The target is the PadR N-terminal domain-containing transcription regulator.

Target sequence: MVSSAPFRMTEQAYLVLLALSGEPLHGYAVIRSVRDLSGGRTRLGAGTLYGNLDRLVAAGLVEPTGEEVVDGRLRRYYRATDDGRRAARAETLRLAELAERARRSLSRGAGRGAADGLAGSGA

Starting minibinder sequence: SDKKEIIEKILEALLDSAEEELDKIMDLLDDKDIKDKDNKEILEMLKELYEKVEEAIKFFKENNLDPKYLKIAEFLKFFIEVAMDEVEKDKQ

Modelled complex:
Amino acid sequence: MVSSAPFRMTEQAYLVLLALSGEPLHGYAVIRSVRDLSGGRTRLGAGTLYGNLDRLVAAGLVEPTGEEVVDGRLRRYYRATDDGRRAARAETLRLAELAERARRSLSRGAGRGAADGLAGSGA
Amino acid sequence: SDKKEIIEKILEALLDSAEEELDKIMDLLDDKDIKDKDNKEILEMLKELYEKVEEAIKFFKENNLDPKYLKIAEFLKFFIEVAMDEVEKDKQ
């Protein structure tokens, strides 16, 4: 009997995971990275970030990398695990394939309609 | 009991309010159109918010409330500490 639900990759979780796939980041830096990665469209709140980090850690895709003292204050950093980086790459490929199918569908619809109307009198 | 549940609801509302206020402050910090001349006011807002979160942490510990609230509050505390450091560095 399966005892746990599988992790679900949401857009927010994907962006957080992608932000952490490079160097380790603390929470404030993650929020800024997600904003940059999304072209300004996604601005996580601190609580929403916590929820995504909690889920990603529970799924084994992100881990705390340790705590460092910076200017006398403790900072907590996170990074993607090997599983996390693999999941990010898989999701990136899935999105790229979806985007390509969508681009072709939208181009075929527009071009097919116009071409059919114009070509009806040819030779 | 009813008292513990009431206390948890009040403290959860406090944390939600602190999160909302922090999100507004982060929007100000990320908006490059806003002058850095307001950094003194932003730092004071962050300090007041930090004190609210510290008080919530104390209250959660003293009342042995659900650990998930303490984890959220501690995350917010660390987040606010970084934000204050960023504002102080940019002030110079």
């Amino acid at each position: 009997m399966v005892s746990s639900a599988p992790f679900r990759m949401t857009e927010q979780a994907y962006l957080v995971l992608l932000a952490l796939s490079g160097e380790p980041l603390h929470g404030y830096a993650v929020i800024r990275s997600v904003r940059d990665l999304s072209g300004g469209r996604t601005r996580l709140g601190a609580g929403t970030l916590y929820g995504n980090l909690d889920r990603l850690v529970a799924a084994g895709l992100v881990e705390p990398t340790g705590e460092e003292v910076v200017d006398g204050r403790l900072r907590r950093y996170y990074r993607a695990t090997d599983d996390g980086r693999r999941a990010a790459r898989a999701e990136t490929l899935r999105l790229a394939e979806l985007a390509e199918r969508a681009r072709r569908s939208l181009s075929r619809g527009a071009g097919r309609g116009a071409a059919d109307g114009l070509a009806g009198s040819g030779a | 009991s009813d008292k513990k549940e009431i206390i948890e609801k009040i403290l959860e509302a406090l944390l939600d309010s602190a999160e909302e206020e922090l999100d507004k402050i982060m929007d100000l910090l990320d908006d490059k159109d806003i002058k850095d001349k307001d950094n003194k006011e932003i730092l004071e807002m962050l300090k007041e918010l930090y004190e609210k979160v510290e008080e919530a942490i104390k209250f959660f510990k003293e009342n042995n409330l659900d650990p998930k609230y303490l984890k959220i509050a501690e995350f917010l505390k660390f987040f606010i500490e970084v934000a204050m450091d960023e504002v102080e560095k940019d002030k110079q």

All structures and effects on binding described here are computed predictions, not measurements.

What is the verdict on Leu22→Phe in the starting binder, the current lead?

Result: Predicted to be detrimental. Leu22, in the binder's first helix, rests against the target's Ala46. The variant cannot be placed on the target with confidence, perhaps because a rigid ring needs more room than this spot offers.

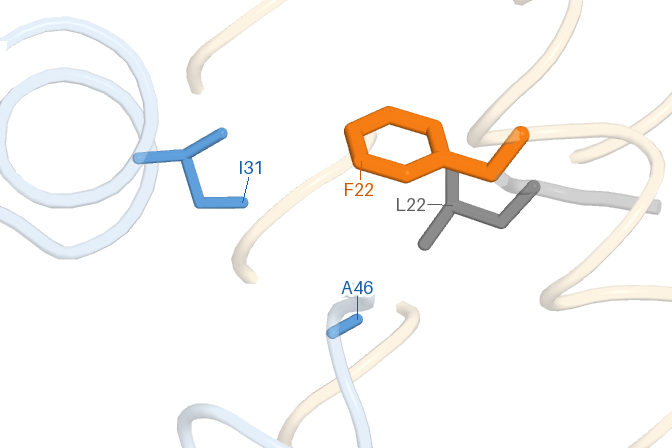
Leu22→Phe near the target's Ile31 and Ala46, with the old side chain gray, the new one orange and target residues blue. Dashes in these pictures mark polar contacts in a single prediction; a bond that most other predictions lack is treated as absent in the text.

Is predicted binding lost with Asp85→Asn?

Result: Yes, it declines. Asp85, in the binder's third helix, forms salt bridges with the target's Arg73 and Arg75. Asparagine keeps the shape but drops the charge, and no reliable pose emerges. The amide may be a poor substitute in this setting.

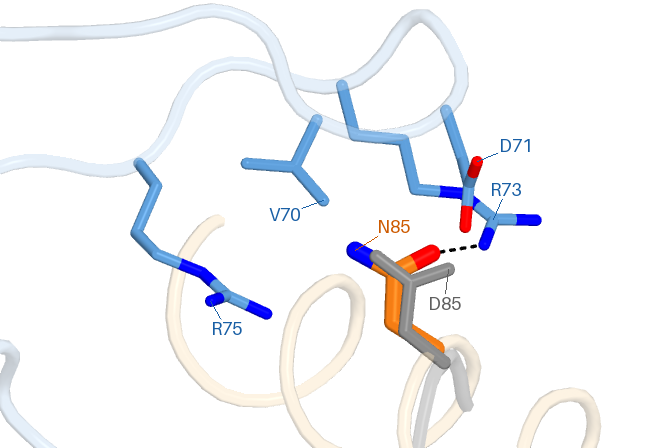
Asp85→Asn beside the target's Asp71, Arg73 and Arg75.

How does Leu29→Ser change predicted affinity for the target?

Result: It probably lowers it. The binder's Leu29 only grazes the target's Tyr28, so its contacts do not explain why the variant's placement becomes uncertain. Serine may weaken the first helix itself.

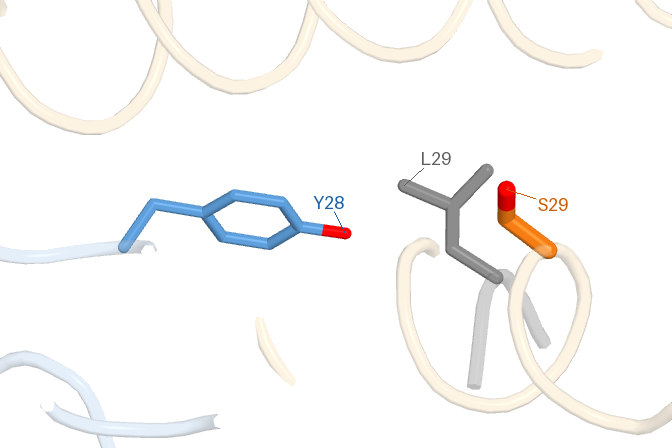
Leu29→Ser near the target's Tyr28, with the variant laid onto the earlier pose.

How would you rate Glu81→Lys as a modification to the binder?

Result: Most likely harmful to predicted binding. Glu81 lies against the target's Arg73, with a backbone hydrogen bond between them. Lysine brings positive charge to an arginine-rich strand, and repulsion could explain why no dependable complex is found.

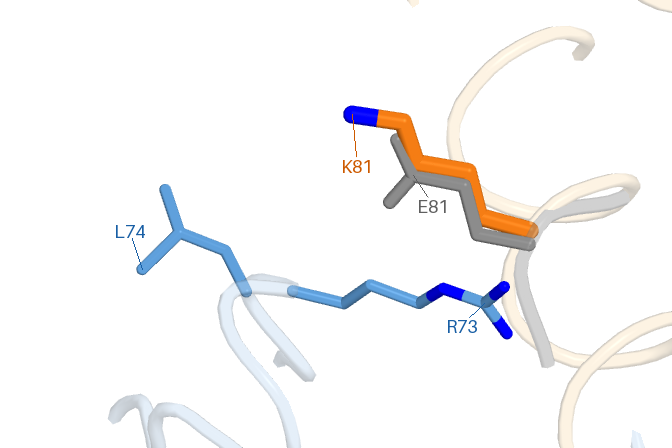
Glu81→Lys beside the target's Arg73 and Leu74.

Do Glu19→Gln, Asp23→Ala and Glu86→Val together hurt or help binding?

Result: They are predicted to hurt. The binder's Glu19 touches the target's Gly47, Asp23 sits on Gly45 and hydrogen-bonds to the Ala46 backbone, and Glu86 leans on Tyr28. The variant sheds three negative charges and has no clear docking position, but no single mutation can be blamed.

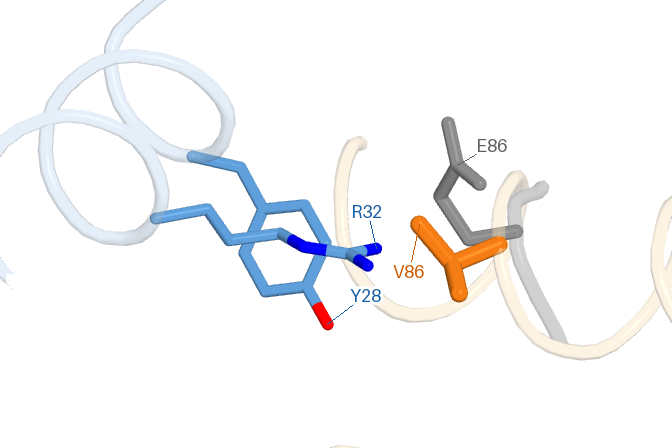
Glu86→Val near the target's Tyr28 and Arg32, with the variant superimposed on the earlier pose.

What is the predicted effect of Asp23→Ile on binding?

Result: Negative. Isoleucine's side chain cannot make the hydrogen bond that the binder's Asp23 forms with the target's Ala46 backbone. The pose becomes unreliable, suggesting that this polar contact helps position the first helix.

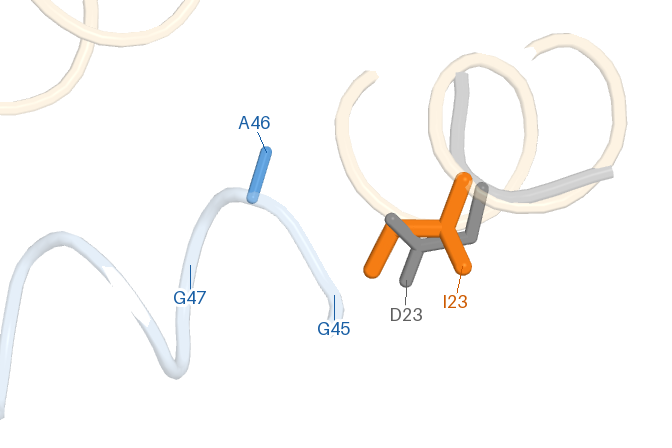
Asp23→Ile by the target's Gly45, Ala46 and Gly47, with the variant laid onto the earlier pose.

What is the verdict on Glu19→Asp?

Result: Detrimental, by prediction. The charge stays, yet the variant finds no convincing fit. Aspartate, one carbon shorter, may fail to reach the target's Gly47, and it is also less favorable in a helix.

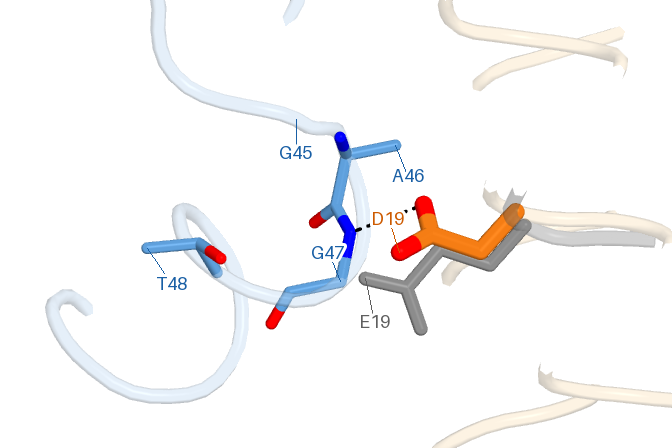
Glu19→Asp near the target's Ala46, Gly47 and Thr48.

Is predicted binding lost with Leu22→Tyr and Lys32→Pro?

Result: Yes, it falls, and the pose is uncertain. Tyrosine, like phenylalanine before it, may crowd the target's Ala46. The binder's Lys32 has no steady target contact, but proline could distort its loop, so either mutation may be responsible.

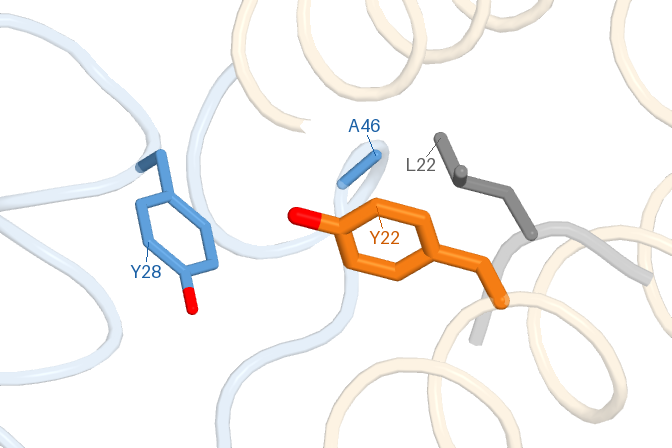
Leu22→Tyr near the target's Tyr28 and Ala46.

How do Phe79→Ile, Asp85→Ala and Glu86→Arg change predicted affinity?

Result: They probably lower it. The binder's Phe79 nestles among the target's Gly27, Tyr28, Ile31 and Ala46. This variant reshapes that contact, removes the Asp85 salt bridges and reverses a charge beside Tyr28. With no trustworthy pose, these effects cannot be separated.

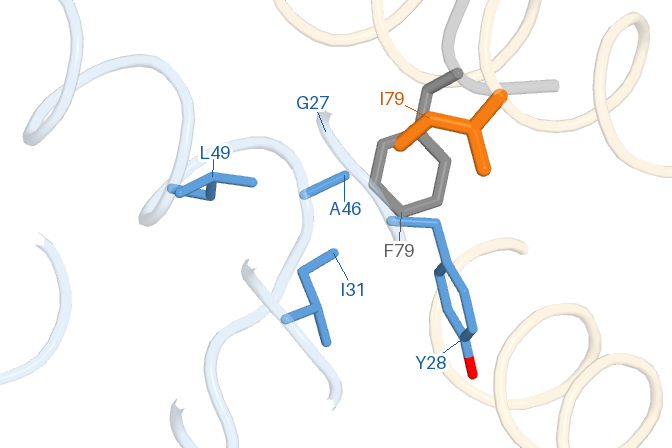
Phe79→Ile among the target's Gly27, Tyr28, Ile31, Ala46 and Leu49.

How would you rate Glu86→Arg on its own?

Result: Most likely harmful to modelled binding. The binder's Glu86 touches the target's Tyr28, near Arg32, which may repel an incoming arginine. This mutation alone is enough to leave the docking in doubt.

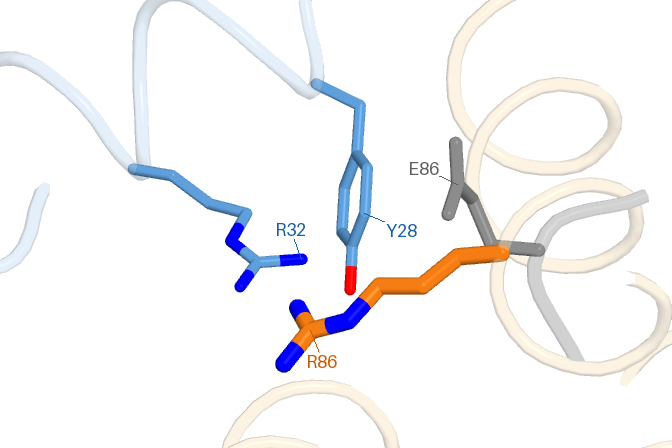
Glu86→Arg near the target's Tyr28 and Arg32, with the variant superimposed on the earlier pose.

Does Phe79→Arg hurt or help binding?

Result: It is expected to hurt. The target surface around the binder's Phe79 is largely nonpolar, and burying a charge there would be costly. That may be why no credible arrangement emerges.

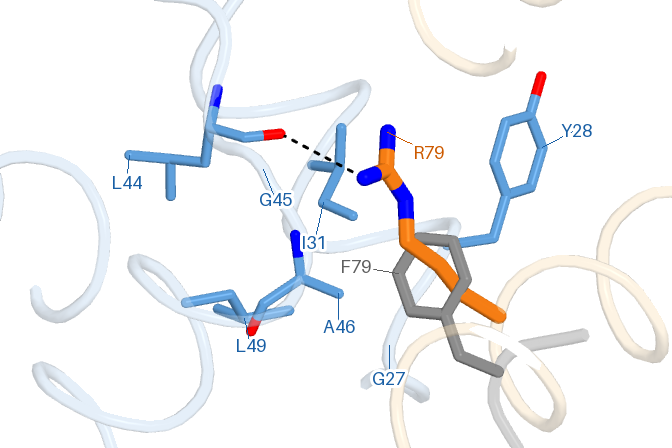
Phe79→Arg among the target's Gly27, Tyr28, Ile31, Ala46 and Leu49.

What is the predicted effect of Met26→Tyr with Phe78→Tyr?

Result: Negative. The binder's Met26 fits against the target's Tyr28 and Ile31, while Phe78 covers Leu74 and Arg76. The variant cannot be confidently docked. Replacing flexible methionine with a ring may cause crowding, though the added hydroxyl at 78 could also contribute.

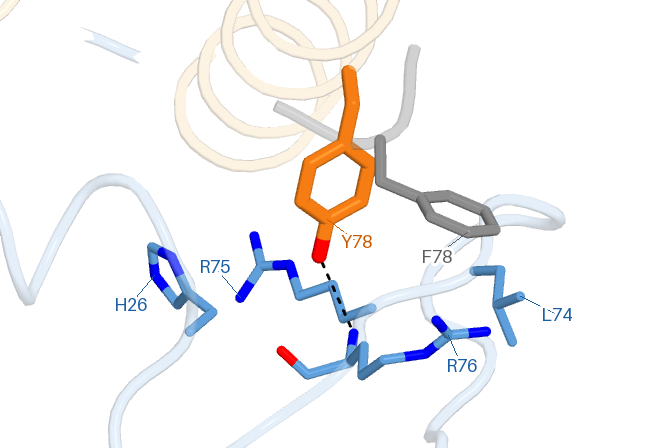
Phe78→Tyr beside the target's Leu74, Arg75 and Arg76.

What is the verdict on Ile72→Gln?

Result: Predicted to be beneficial, and the variant becomes the current lead. Glutamine lies against the target's Tyr50 just as isoleucine does, and its polar tip may better suit a partly exposed site. Elsewhere, the binder's Asp27 gains a salt bridge with the target's Arg43. The local contacts alone do not explain the gain.

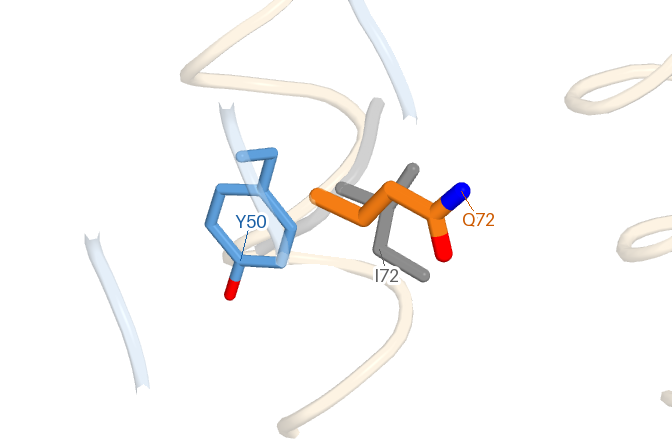
Ile72→Gln against the target's Tyr50.

Is predicted binding lost with Val82→Ala and Asp85→Thr?

Result: No, it is gained, and both mutations enter the current lead. The binder's Val82 touches the target's His26, Tyr28 and Arg75, whereas alanine keeps only His26. Thr85 trades the salt bridges with Arg73 and Arg75 for a hydrogen bond to Arg73. Charge at 85 is therefore not essential, despite the asparagine result. The thinner contacts do not account for the improvement, and neither mutation can take sole credit.

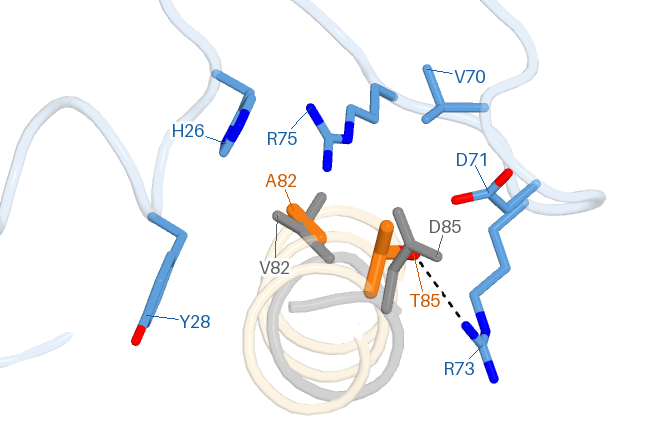
Val82→Ala and Asp85→Thr near the target's His26, Tyr28, Arg73 and Arg75.

How do Asp27→Glu, Phe78→Glu and Phe79→Leu change predicted affinity?

Result: They probably raise it, and all three are carried forward. In the current lead, the binder's Asp27 no longer has a steady contact, but the longer glutamate forms a salt bridge with the target's Arg43. Glu78 gives up Leu74 and pairs with Arg76. Leu79 keeps Gly27, Tyr28 and Ala46 while releasing Ile31 and Leu49.

The new charge pairs plausibly outweigh these losses and others: the binder's Lys71 parts from the target's Asp54, Ala82 leaves His26, and Glu88 nears the like-charged Asp71 of the target.

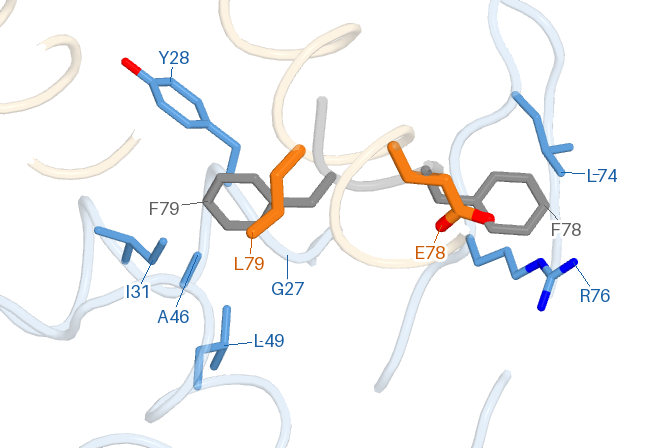
Phe78→Glu and Phe79→Leu near the target's Tyr28, Ile31, Ala46, Leu74 and Arg76.

How would you rate Asp30→Glu with Leu79→Trp?

Result: Most likely very harmful to predicted binding, so the current lead stays. The binder's Glu30 keeps the salt bridges to the target's Arg35 and Arg43 but packs less closely on Arg35. Trp79 leaves Gly27 and reaches Ile31 and Gly45, while the binder's Met26 loses Ile31. The large ring may displace its neighbor, though its effect is not isolated.

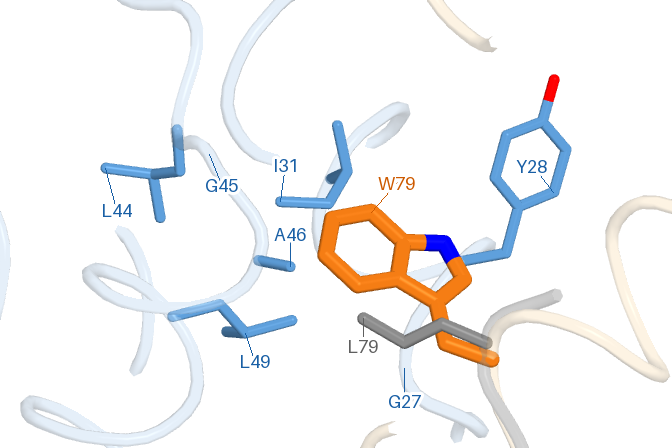
Leu79→Trp among the target's Gly27, Tyr28, Ile31, Gly45 and Ala46.

Do Leu29→Phe and Phe75→Tyr together hurt or help binding?

Result: They are predicted to hurt badly, and neither is kept. The binder's Phe29 only brushes the target's Tyr28 and Arg32. Phe75 lies on the target's Leu49, Tyr50 and Leu53, but tyrosine leaves both leucines and hydrogen-bonds to Asp54. The binder's Met26, Glu27 and Asp30 also lose packing. New contacts, including a restored salt bridge from the binder's Lys71 to Asp54, apparently cannot compensate, though either mutation could be at fault.

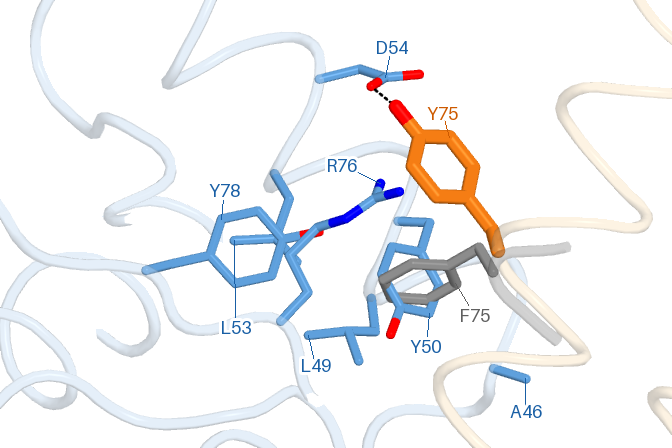
Phe75→Tyr near the target's Leu49, Tyr50, Leu53 and Asp54.

What is the predicted effect of Ala82→Ile?

Result: Positive, and the mutation is kept. In the current lead, the binder's Ala82 touches only the target's Tyr28. Isoleucine also reaches His26 and Arg75, probably filling space that alanine leaves empty. The binder's Met26 gains backbone hydrogen bonds with Tyr28 and Arg43, and Asp30 bonds to Tyr28, although packing of Asp30 on Arg35 and of Ala83 on Tyr28 is lost.

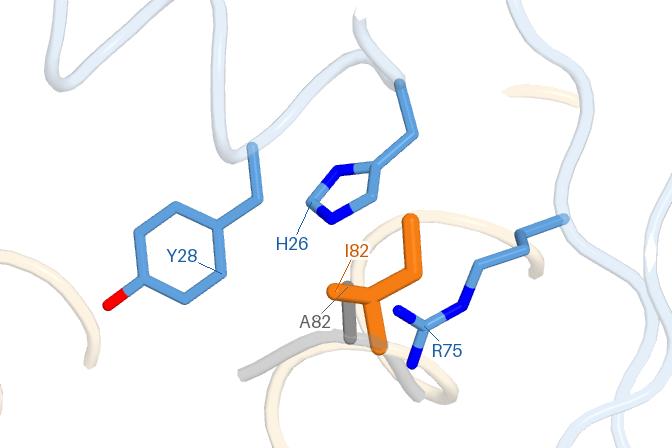
Ala82→Ile among the target's His26, Tyr28 and Arg75.

This last variant is the best overall, with a confidently modelled interface and far better predicted binding than the start. It carries Asp27→Glu, Ile72→Gln, Phe78→Glu, Phe79→Leu, Val82→Ile and Asp85→Thr.

Final sequence: SDKKEIIEKILEALLDSAEEELDKIMELLDDKDIKDKDNKEILEMLKELYEKVEEAIKFFKENNLDPKYLKQAEFLKELIEIAMTEVEKDKQ

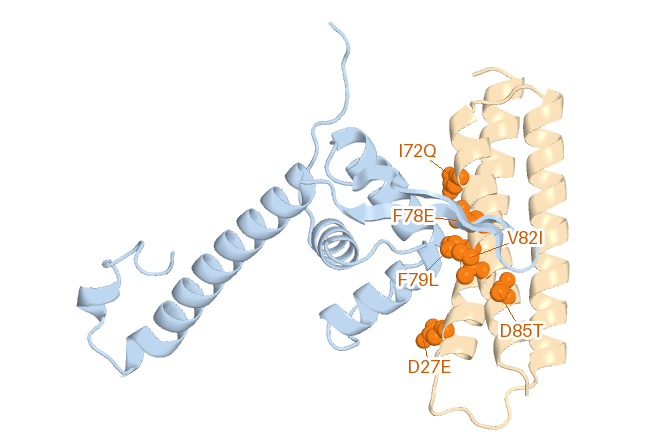
The final complex, with the target pale blue, the binder pale orange and side chains that differ from the start as orange spheres.

For this target, the predictions favor a fitted nonpolar center bordered by acidic and polar groups. The binder's Met26, Leu79 and Ile82 gather around the target's Tyr28, Phe75 covers Leu49, Tyr50 and Leu53, and Gln72 rests on Tyr50. In the first helix, Glu19 and Asp23 meet the target's Gly45 to Gly47, with Asp23 hydrogen-bonding to the backbone. The target's arginines are matched by the binder's Asp30 and Glu86 at Arg32, Glu27 and Asp30 at Arg43, Glu78 at Arg76, and Glu81, Thr85 and Glu88 at Arg73.

The predictions argue against positive charge at binder positions 79, 81 and 86, aromatic rings at 22, serine at 29, asparagine at 85, and shortening Glu19 or making Asp23 nonpolar. Tyrosine at 26 or 75 and tryptophan at 79 also look unfavorable, though each appears only alongside another mutation.